A tryptophan is the most distinctive residue at this largely helical site on a carboxymuconolactone decarboxylase family protein from Catenovulum sediminis. The binder designed against it was a 122-residue nanobody. Both the structures and the outcomes described here were computed, and no affinity was measured.

Target sequence: MRQNFFSAQERATLAWTEALTKLTHDDNMDNLRTQMQRHFKDKQIVDITLAICNIDSWNRFVAGFGADVGSYQPGQYS

Starting nanobody: QVQLQESGGGSVQAGGSLKLSCAASGRPFLILSLGWFRQAPGQDREFVATIDIAGTTDYADSVKGRFTISRDNAKNTGYLQMNSLKPEDTAVYYCAARVIRAGRLSVTPAYWGQGTQVTVSS

Modelled complex:
């Protein structure tokens, strides 16, 4: 990595991630979405949001059921 | 945990081309930025190229116009197309990525691959 600092894009993505993960809604979601739109097209924002939801779903599954979730592979339980 | 695996290295004559791949796998993650670094024997590891989620790239001056970094977010894979290779490009090439991963909200220190050898003979 070349940068020692978070870029504006990385900061917007982290703020978006934190707000979607915490869901305490102290944040102004319209403002956070506007900051994402400075760096990303709508499809990219949807794709990033889906990735965040996947991370959060996995984290919640681990919290509820324990460490074995970490060995999951796509299709493993189908 | 996130694992990075480089592939596509090998030997080529000067003026030739190679395409490196870096496949990321593991617990759910989002790659914020992906980069390539290289290390020749007796030298420090050197920045080659980086690409962020939006597709913004940066290159070391020594490779501009010859190398192209790209990424496929759906496959969690990055690429380095290396054209017009020179003997001074000979090095072990490392992939690195900064991610948001399962288990933490914050960005972790960069994950690194094991490296792939590129050898350019004159």
């Amino acid at each position: 990595m070349r940068q020692n600092f978070f870029s504006a894009q990385e900061r917007a993505t982290l703020a978006w991630t934190e707000a979607l993960t915490k869901l305490t809604h102290d944040d102004n979601m319209d403002n956070l979405r506007t900051q994402m739109q400075r760096h990303f097209k709508d499809k990219q924002i949807v794709d990033i949001t889906l990735a965040i939801c996947n991370i959060d779903s996995w984290n919640r599954f681990v919290a509820g059921f324990g460490a074995d979730v970490g060995s999951y592979q796509p299709g493993q339980y189908s | 945990q996130v694992q990075l695996q480089e592939s596509g290295g090998g030997s080529v004559q000067a003026g030739g081309s190679l395409k490196l791949s870096c496949a990321a796998s593991g617990r759910p993650f989002l790659i914020l930025s992906l980069g390539w670094f290289r290390q020749a024997p007796g030298q420090d590891r050197e920045f080659v190229a980086t690409i962020d989620i939006a597709g913004t790239t940066d290159y070391a001056d020594s490779v501009k116009g010859r190398f192209t970094i790209s990424r496929d977010n759906a496959k969690n894979t990055g690429y380095l197309q290396m054209n017009s290779l020179k003997p001074e490009d000979t090095a072990v090439y490392y992939c690195a990525a900064r991610v948001i991963r399962a288990g933490r909200l914050s960005v972790t220190p960069a994950y690194w691959g094991q490296g792939t050898q590129v050898t350019v003979s004159s």

Residues are numbered sequentially along each chain, rather than by an antibody scheme. At the start, the binder's CDR1 loop reached that tryptophan, W58, along with the target's A51 and I55. CDR2 lay against the target's F40 and I48, while CDR3 covered its F6, L14, T17 and T21 and formed a salt bridge with its E10. Each trial mutated the current lead, meaning the best design up to that point.

## Trial 1: Positions 27 and 54

With R27→K/A54→L, the nanobody was predicted to bind worse. Its R27 in CDR1 had rested on the target's W58 and G70, and its A54 in CDR2 on F40, but the variant could not be placed reliably. Lysine lacks arginine's flat guanidinium group, which suits aromatic rings, and leucine needs more room than alanine. Either could have mattered.

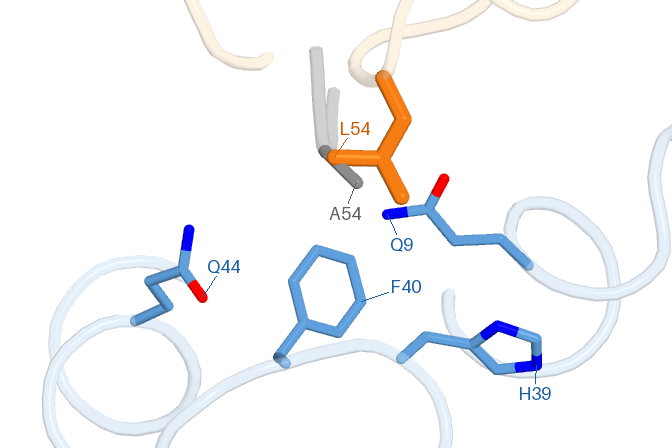
A54→L near target Q9, H39, F40 and Q44, with the old side chain in gray, the new one in orange and target residues in blue. Each close-up shows one of several predicted models, with close polar atoms joined by dashes; the text counts only contacts that most of the models share.

## Trial 2: Leucine at 53

I53→L strengthened the modelled interaction and became the current lead. This CDR2 residue sat against the target's F40 and I48 both before and after. Leucine is as large and hydrophobic as isoleucine but branches one carbon farther from the backbone, so the gain probably came from a better fit to the same patch.

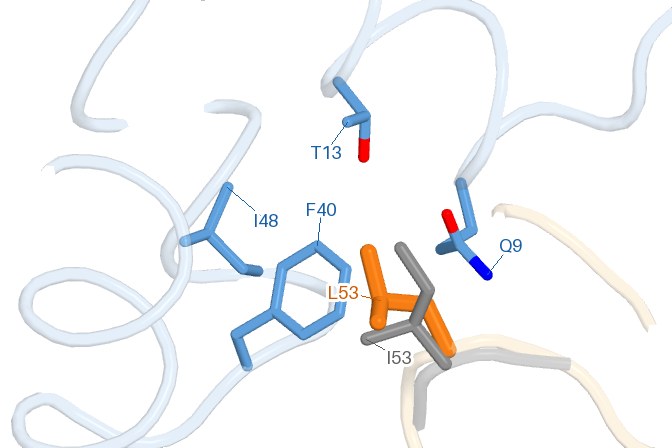
I53→L beside target Q9, T13, F40 and I48.

## Trial 3: Tryptophan at 30

L30→W made the modelled interaction much weaker. The binder's L30, in CDR1, had nestled against the target's small A51, and with tryptophan there was no dependable binding pose. A rigid double ring may simply be too large for the space. The mutation was dropped.

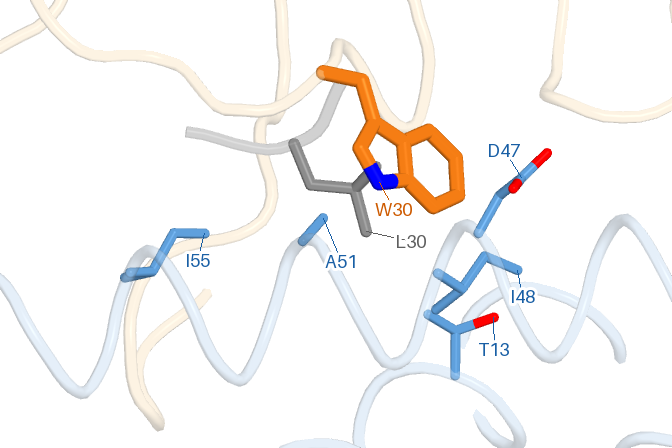
L30→W among target T13, D47, I48, A51 and I55.

## Trial 4: Alanine at 107

The V107→A variant was predicted to bind better and took over as the current lead. The CDR3 valine had touched the target's F6, whereas alanine made no lasting contact. Losing a contact does not explain a gain, though a smaller side chain might have let the loop settle more comfortably.

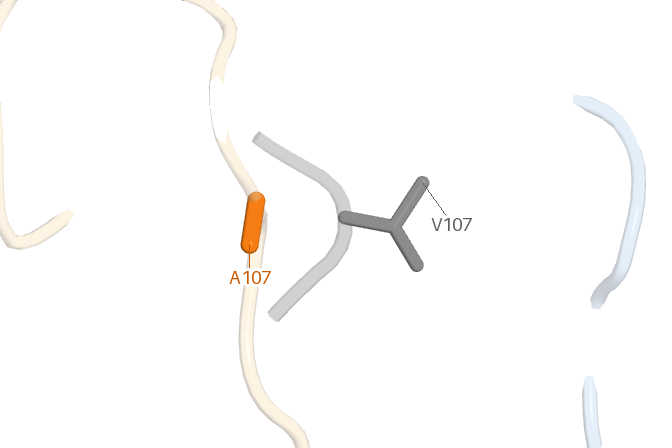
V107→A with the old binder laid onto the new pose and no target residue close enough to draw.

## Trial 5: Asparagine at 53

After L53→N, predicted binding was far worse, and the current lead stayed. The binder's leucine had covered the target's F40 and I48, while the asparagine variant had no trustworthy pose. The two side chains have similar outlines, but an amide wants hydrogen bond partners, which these hydrophobic neighbours would be poorly suited to supply.

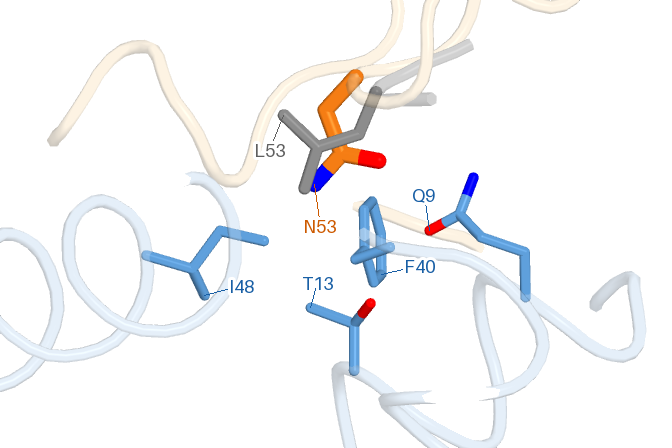
L53→N laid onto the earlier design's pose, near target Q9, T13, F40 and I48.

## Trial 6: Histidine at 28

P28→H weakened the modelled interaction and was set aside. The CDR1 proline had fitted against the target's N54, I55 and W58, and histidine kept only W58. Elsewhere the binder's D52 gained a contact with the target's Q9, but this was not enough. Proline's compact ring probably both filled the spot and held the loop in shape.

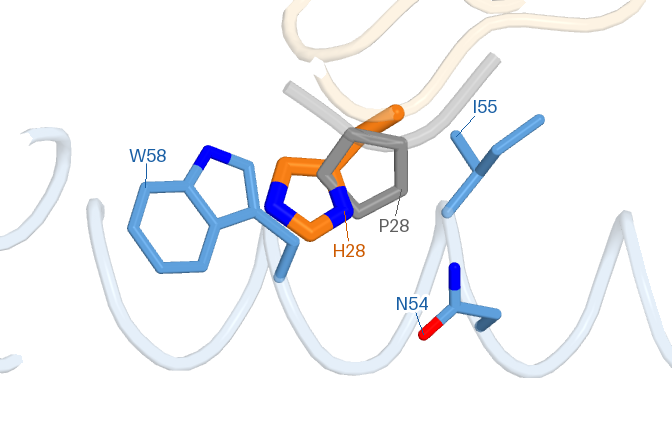
P28→H next to target N54, I55 and W58.

## Trial 7: Tyrosine at 101

With R101→Y, the design was predicted to bind worse, leaving the current lead unchanged. The backbone of this CDR3 arginine had hydrogen bonded to the target's N59, whereas tyrosine only grazed I55. The binder's R98 also lost a hydrogen bond to the backbone of the target's Q3. Tyrosine has the same backbone groups as arginine, so its ring may have nudged the loop out of position.

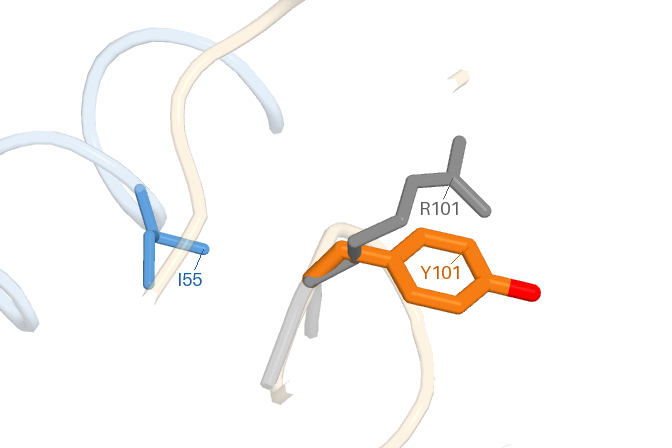
R101→Y near target I55.

## Trial 8: Positions 101 and 108

R101→L/T108→I gave a stronger modelled interaction, and both CDR3 mutations entered the current lead. The binder's L101 kept the backbone hydrogen bond to the target's N59, so that bond did not require arginine. At 108, threonine had only brushed the target's F6 and L14, while isoleucine packed against them.

The binder's R27 also gained a hydrogen bond to N59, and its L105 a contact with the target's T17. Replacing a hydroxyl with hydrocarbon beside F6 and L14 makes chemical sense, but the credit belongs to the pair.

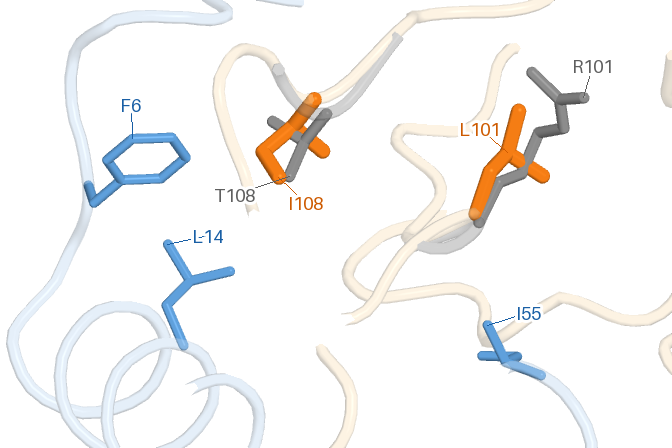
R101→L/T108→I with target F6, L14 and I55.

## Trial 9: Serine at 108

The modelled interaction became much weaker with I108→S, so isoleucine stayed. Serine made no lasting contact where isoleucine had met the target's F6 and L14. The binder's R98 also came away from the target's M1, its L105 from L14, and its L101 backbone from N59, although its D52 picked up Q9. Such scattered losses suggest that the larger hydrophobic side chain had helped seat the whole of CDR3.

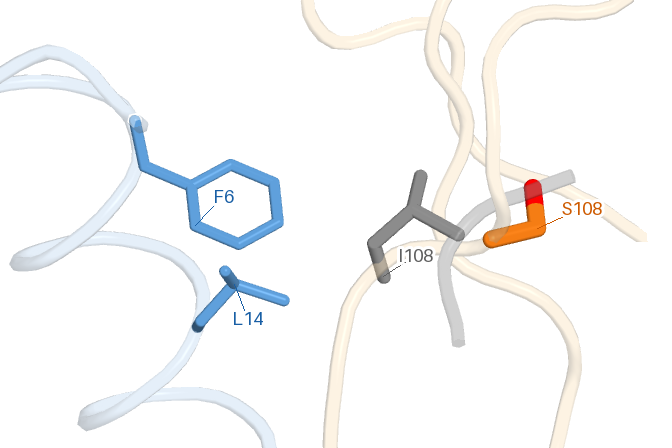
I108→S beside target F6 and L14.

## Trial 10: Isoleucine at 53

L53→I, a return to the starting residue, was predicted to bind far worse and was discarded. The binder's leucine had lain against the target's F40 and I48, and the variant could not be positioned with confidence. Isoleucine had reached that same patch in the starting design, so the mutations accumulated since then may have made its branching harder to accommodate.

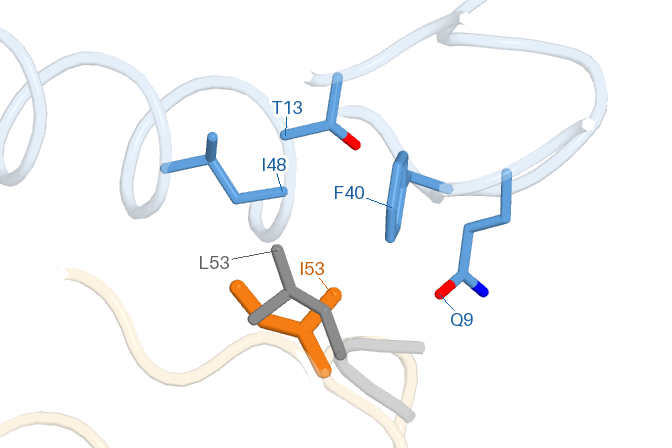
L53→I near target Q9, T13, F40 and I48.

## Trial 11: Positions 102 and 106

A102→N/S106→M improved predicted binding, and this CDR3 pair joined the current lead. The binder's A102 had lightly touched the target's T17, I55 and N59, and asparagine just skimmed I55 and N59. Neither serine nor methionine at 106 held a stable contact. The contacts do not account for the gain or show which mutation produced it.

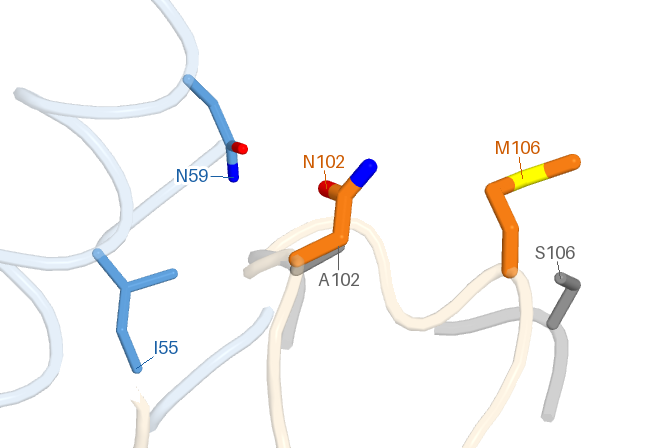
A102→N/S106→M with target I55 and N59.

## Trial 12: Positions 27 and 108

R27→Y/I108→L left the modelled interaction much weaker and was not kept. The binder's R27 had leaned on the target's W58 and hydrogen bonded to N59, whereas tyrosine met G70 instead. The binder's I108 was by now only brushing the target's F6 and L14, and leucine lost even that. A new hydrogen bond from the binder's R98 to the backbone of the target's F5 did not compensate. With both loops changed, neither mutation could be blamed alone.

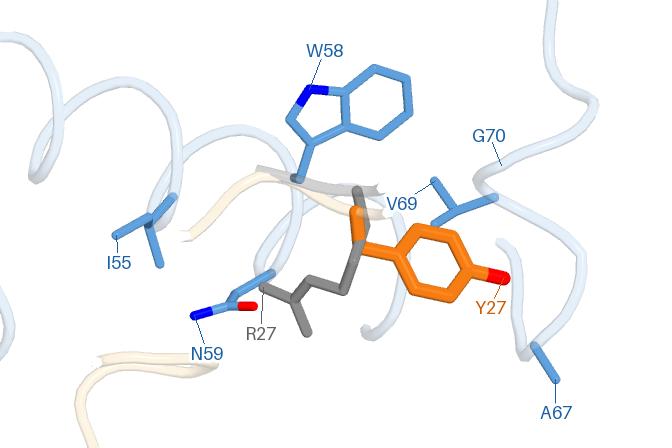
R27→Y near target I55, W58, N59 and G70.

## Trial 13: Asparagine at 104

With R104→N, predicted binding was about the same, and the current lead stood. The CDR3 arginine had been close to the target's K22, another positive charge, while neutral asparagine lightly touched E18, T21 and K22. Removing a repulsion might have been expected to help, but long, flexible side chains can often turn toward water, so the original cost may have been small.

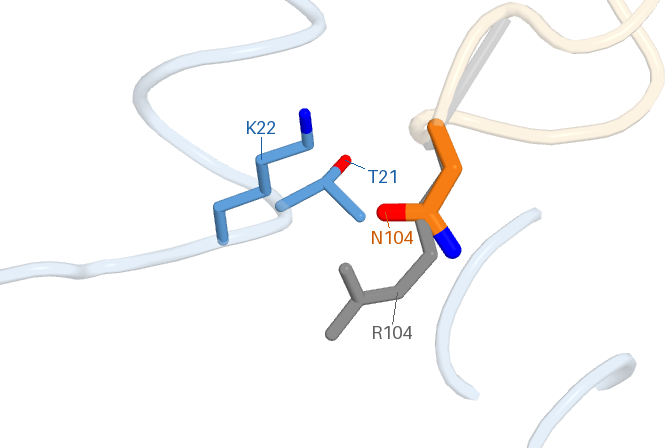
R104→N next to target T21 and K22.

## Trial 14: Aspartate at 109

P109→D left the modelled interaction essentially unchanged and was not adopted. Neither residue at this CDR3 position stayed in touch with the target. Nearby, the binder's M106 took over the target's L14 and E18 from its neighbour L105, and the binder's R104 came near the target's positively charged R60. The loop appeared to trade one hydrophobic side chain for another with little net effect.

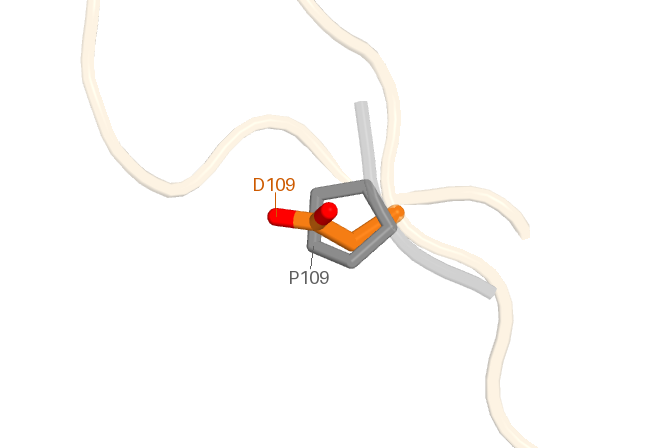
P109→D, with no target residue close enough to draw.

## Trial 15: Leucine at 28

The P28→L variant was predicted to bind far worse, so proline remained. Leucine kept the target's I55 and W58 and added a backbone hydrogen bond to N59, but gave up N54. Meanwhile the binder's R27 lost both W58 and N59, and its L101 lost the backbone bond to N59. Together with the histidine result, this suggested that proline's shape and rigidity mattered more than hydrophobicity alone.

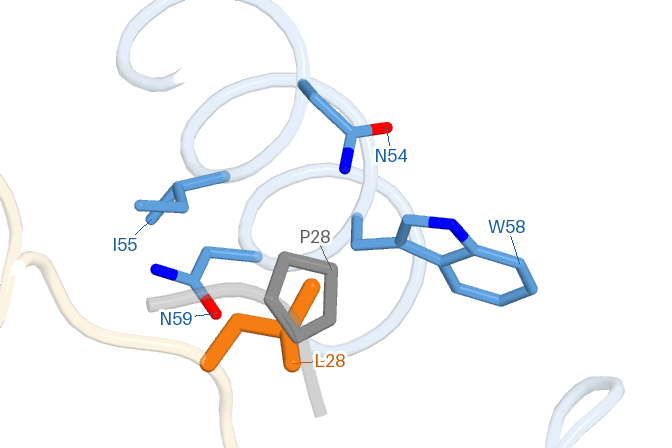
P28→L among target N54, I55, W58 and N59.

## Trial 16: Positions 32 and 52

L32→Q/D52→L sharply weakened the modelled interaction, and the current lead held. The binder's L32 in CDR1 had packed against the target's E10 and T13, and its D52 in CDR2 had hydrogen bonded to Q9. No reliable pose emerged for the variant. One mutation made a packing residue polar and the other removed a hydrogen bond acceptor, so either or both could have been responsible.

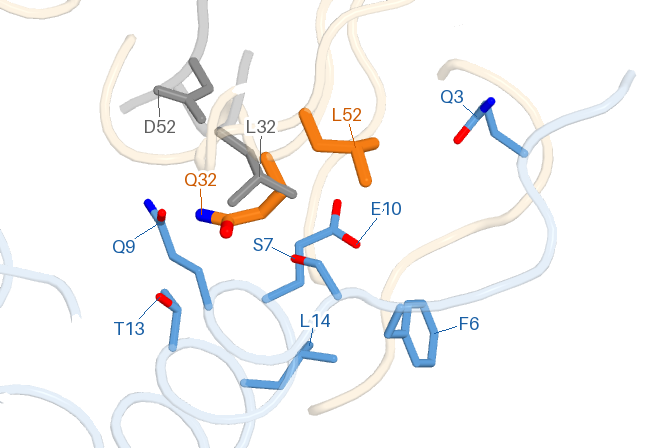
L32→Q/D52→L with target F6, Q9, E10, T13 and L14.

## Trial 17: Positions 30 and 54

With L30→R/A54→S, predicted binding was much worse, and the pair was rejected. The binder's L30 had rested on the target's A51 and its A54 on F40, but the variant had no convincing placement. Both mutations brought polar groups to hydrophobic contacts, where shedding water would probably be costly. Their separate effects remained unknown.

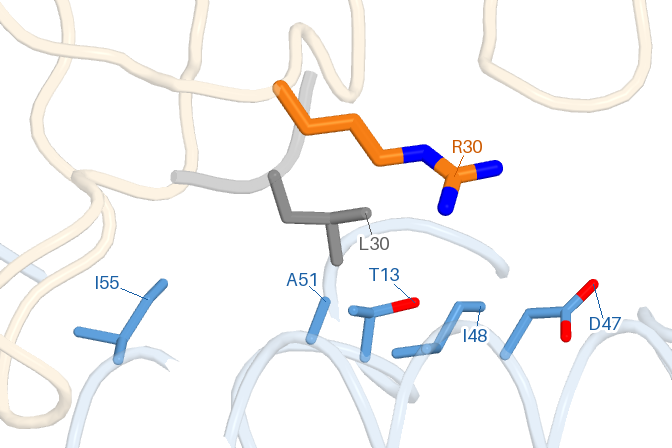
L30→R among target T13, D47, I48, A51 and I55.

## The resulting design

The best design overall was the one from trial 11, carrying I53→L/R101→L/A102→N/S106→M/V107→A/T108→I. It was predicted to bind far better than the starting nanobody, and its interface was modelled with confidence.

Final nanobody: QVQLQESGGGSVQAGGSLKLSCAASGRPFLILSLGWFRQAPGQDREFVATIDLAGTTDYADSVKGRFTISRDNAKNTGYLQMNSLKPEDTAVYYCAARVILNGRLMAIPAYWGQGTQVTVSS

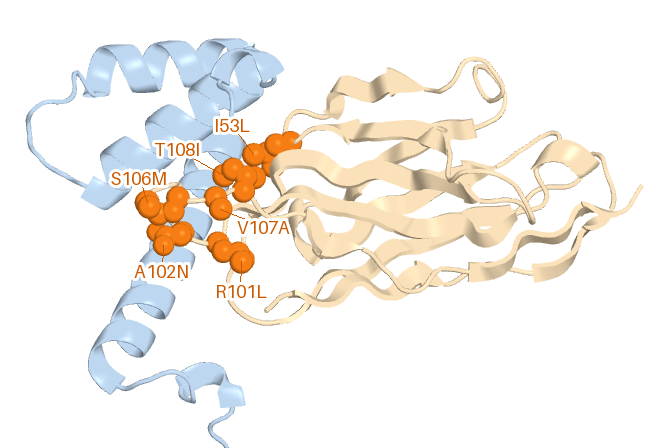
The whole final complex, with the target in pale blue, the binder in pale orange and side chains that differ from the start as orange spheres.

## What this target wants

The predictions favored closely fitted hydrophobic side chains. The clearest cases were leucine at binder position 53, against the target's F40 and I48, and proline at 28, against its N54, I55 and W58. Leucine at 30 suited the target's A51. The binder's L32, A54, I100 and L105 completed the packing, though none was tested alone.

In CDR3, the predictions preferred alanine to valine at 107 and isoleucine to serine at 108, although neither made a firm contact in the final model. Polar links ran from the binder's R98 to the target's E10, from D52 to Q9, and from R27 and the L101 backbone to N59. Those are reasonable features to preserve, while the substitutions at binder positions 104 and 109 made little predicted difference.

On the binder, the predictions argued against large aromatic rings at 30 and 101, small polar residues at 53 and 108, and replacing proline 28. Even exchanging leucine for isoleucine at 53 was costly in the models, so matching a side chain's shape appeared to matter as well as matching its chemistry.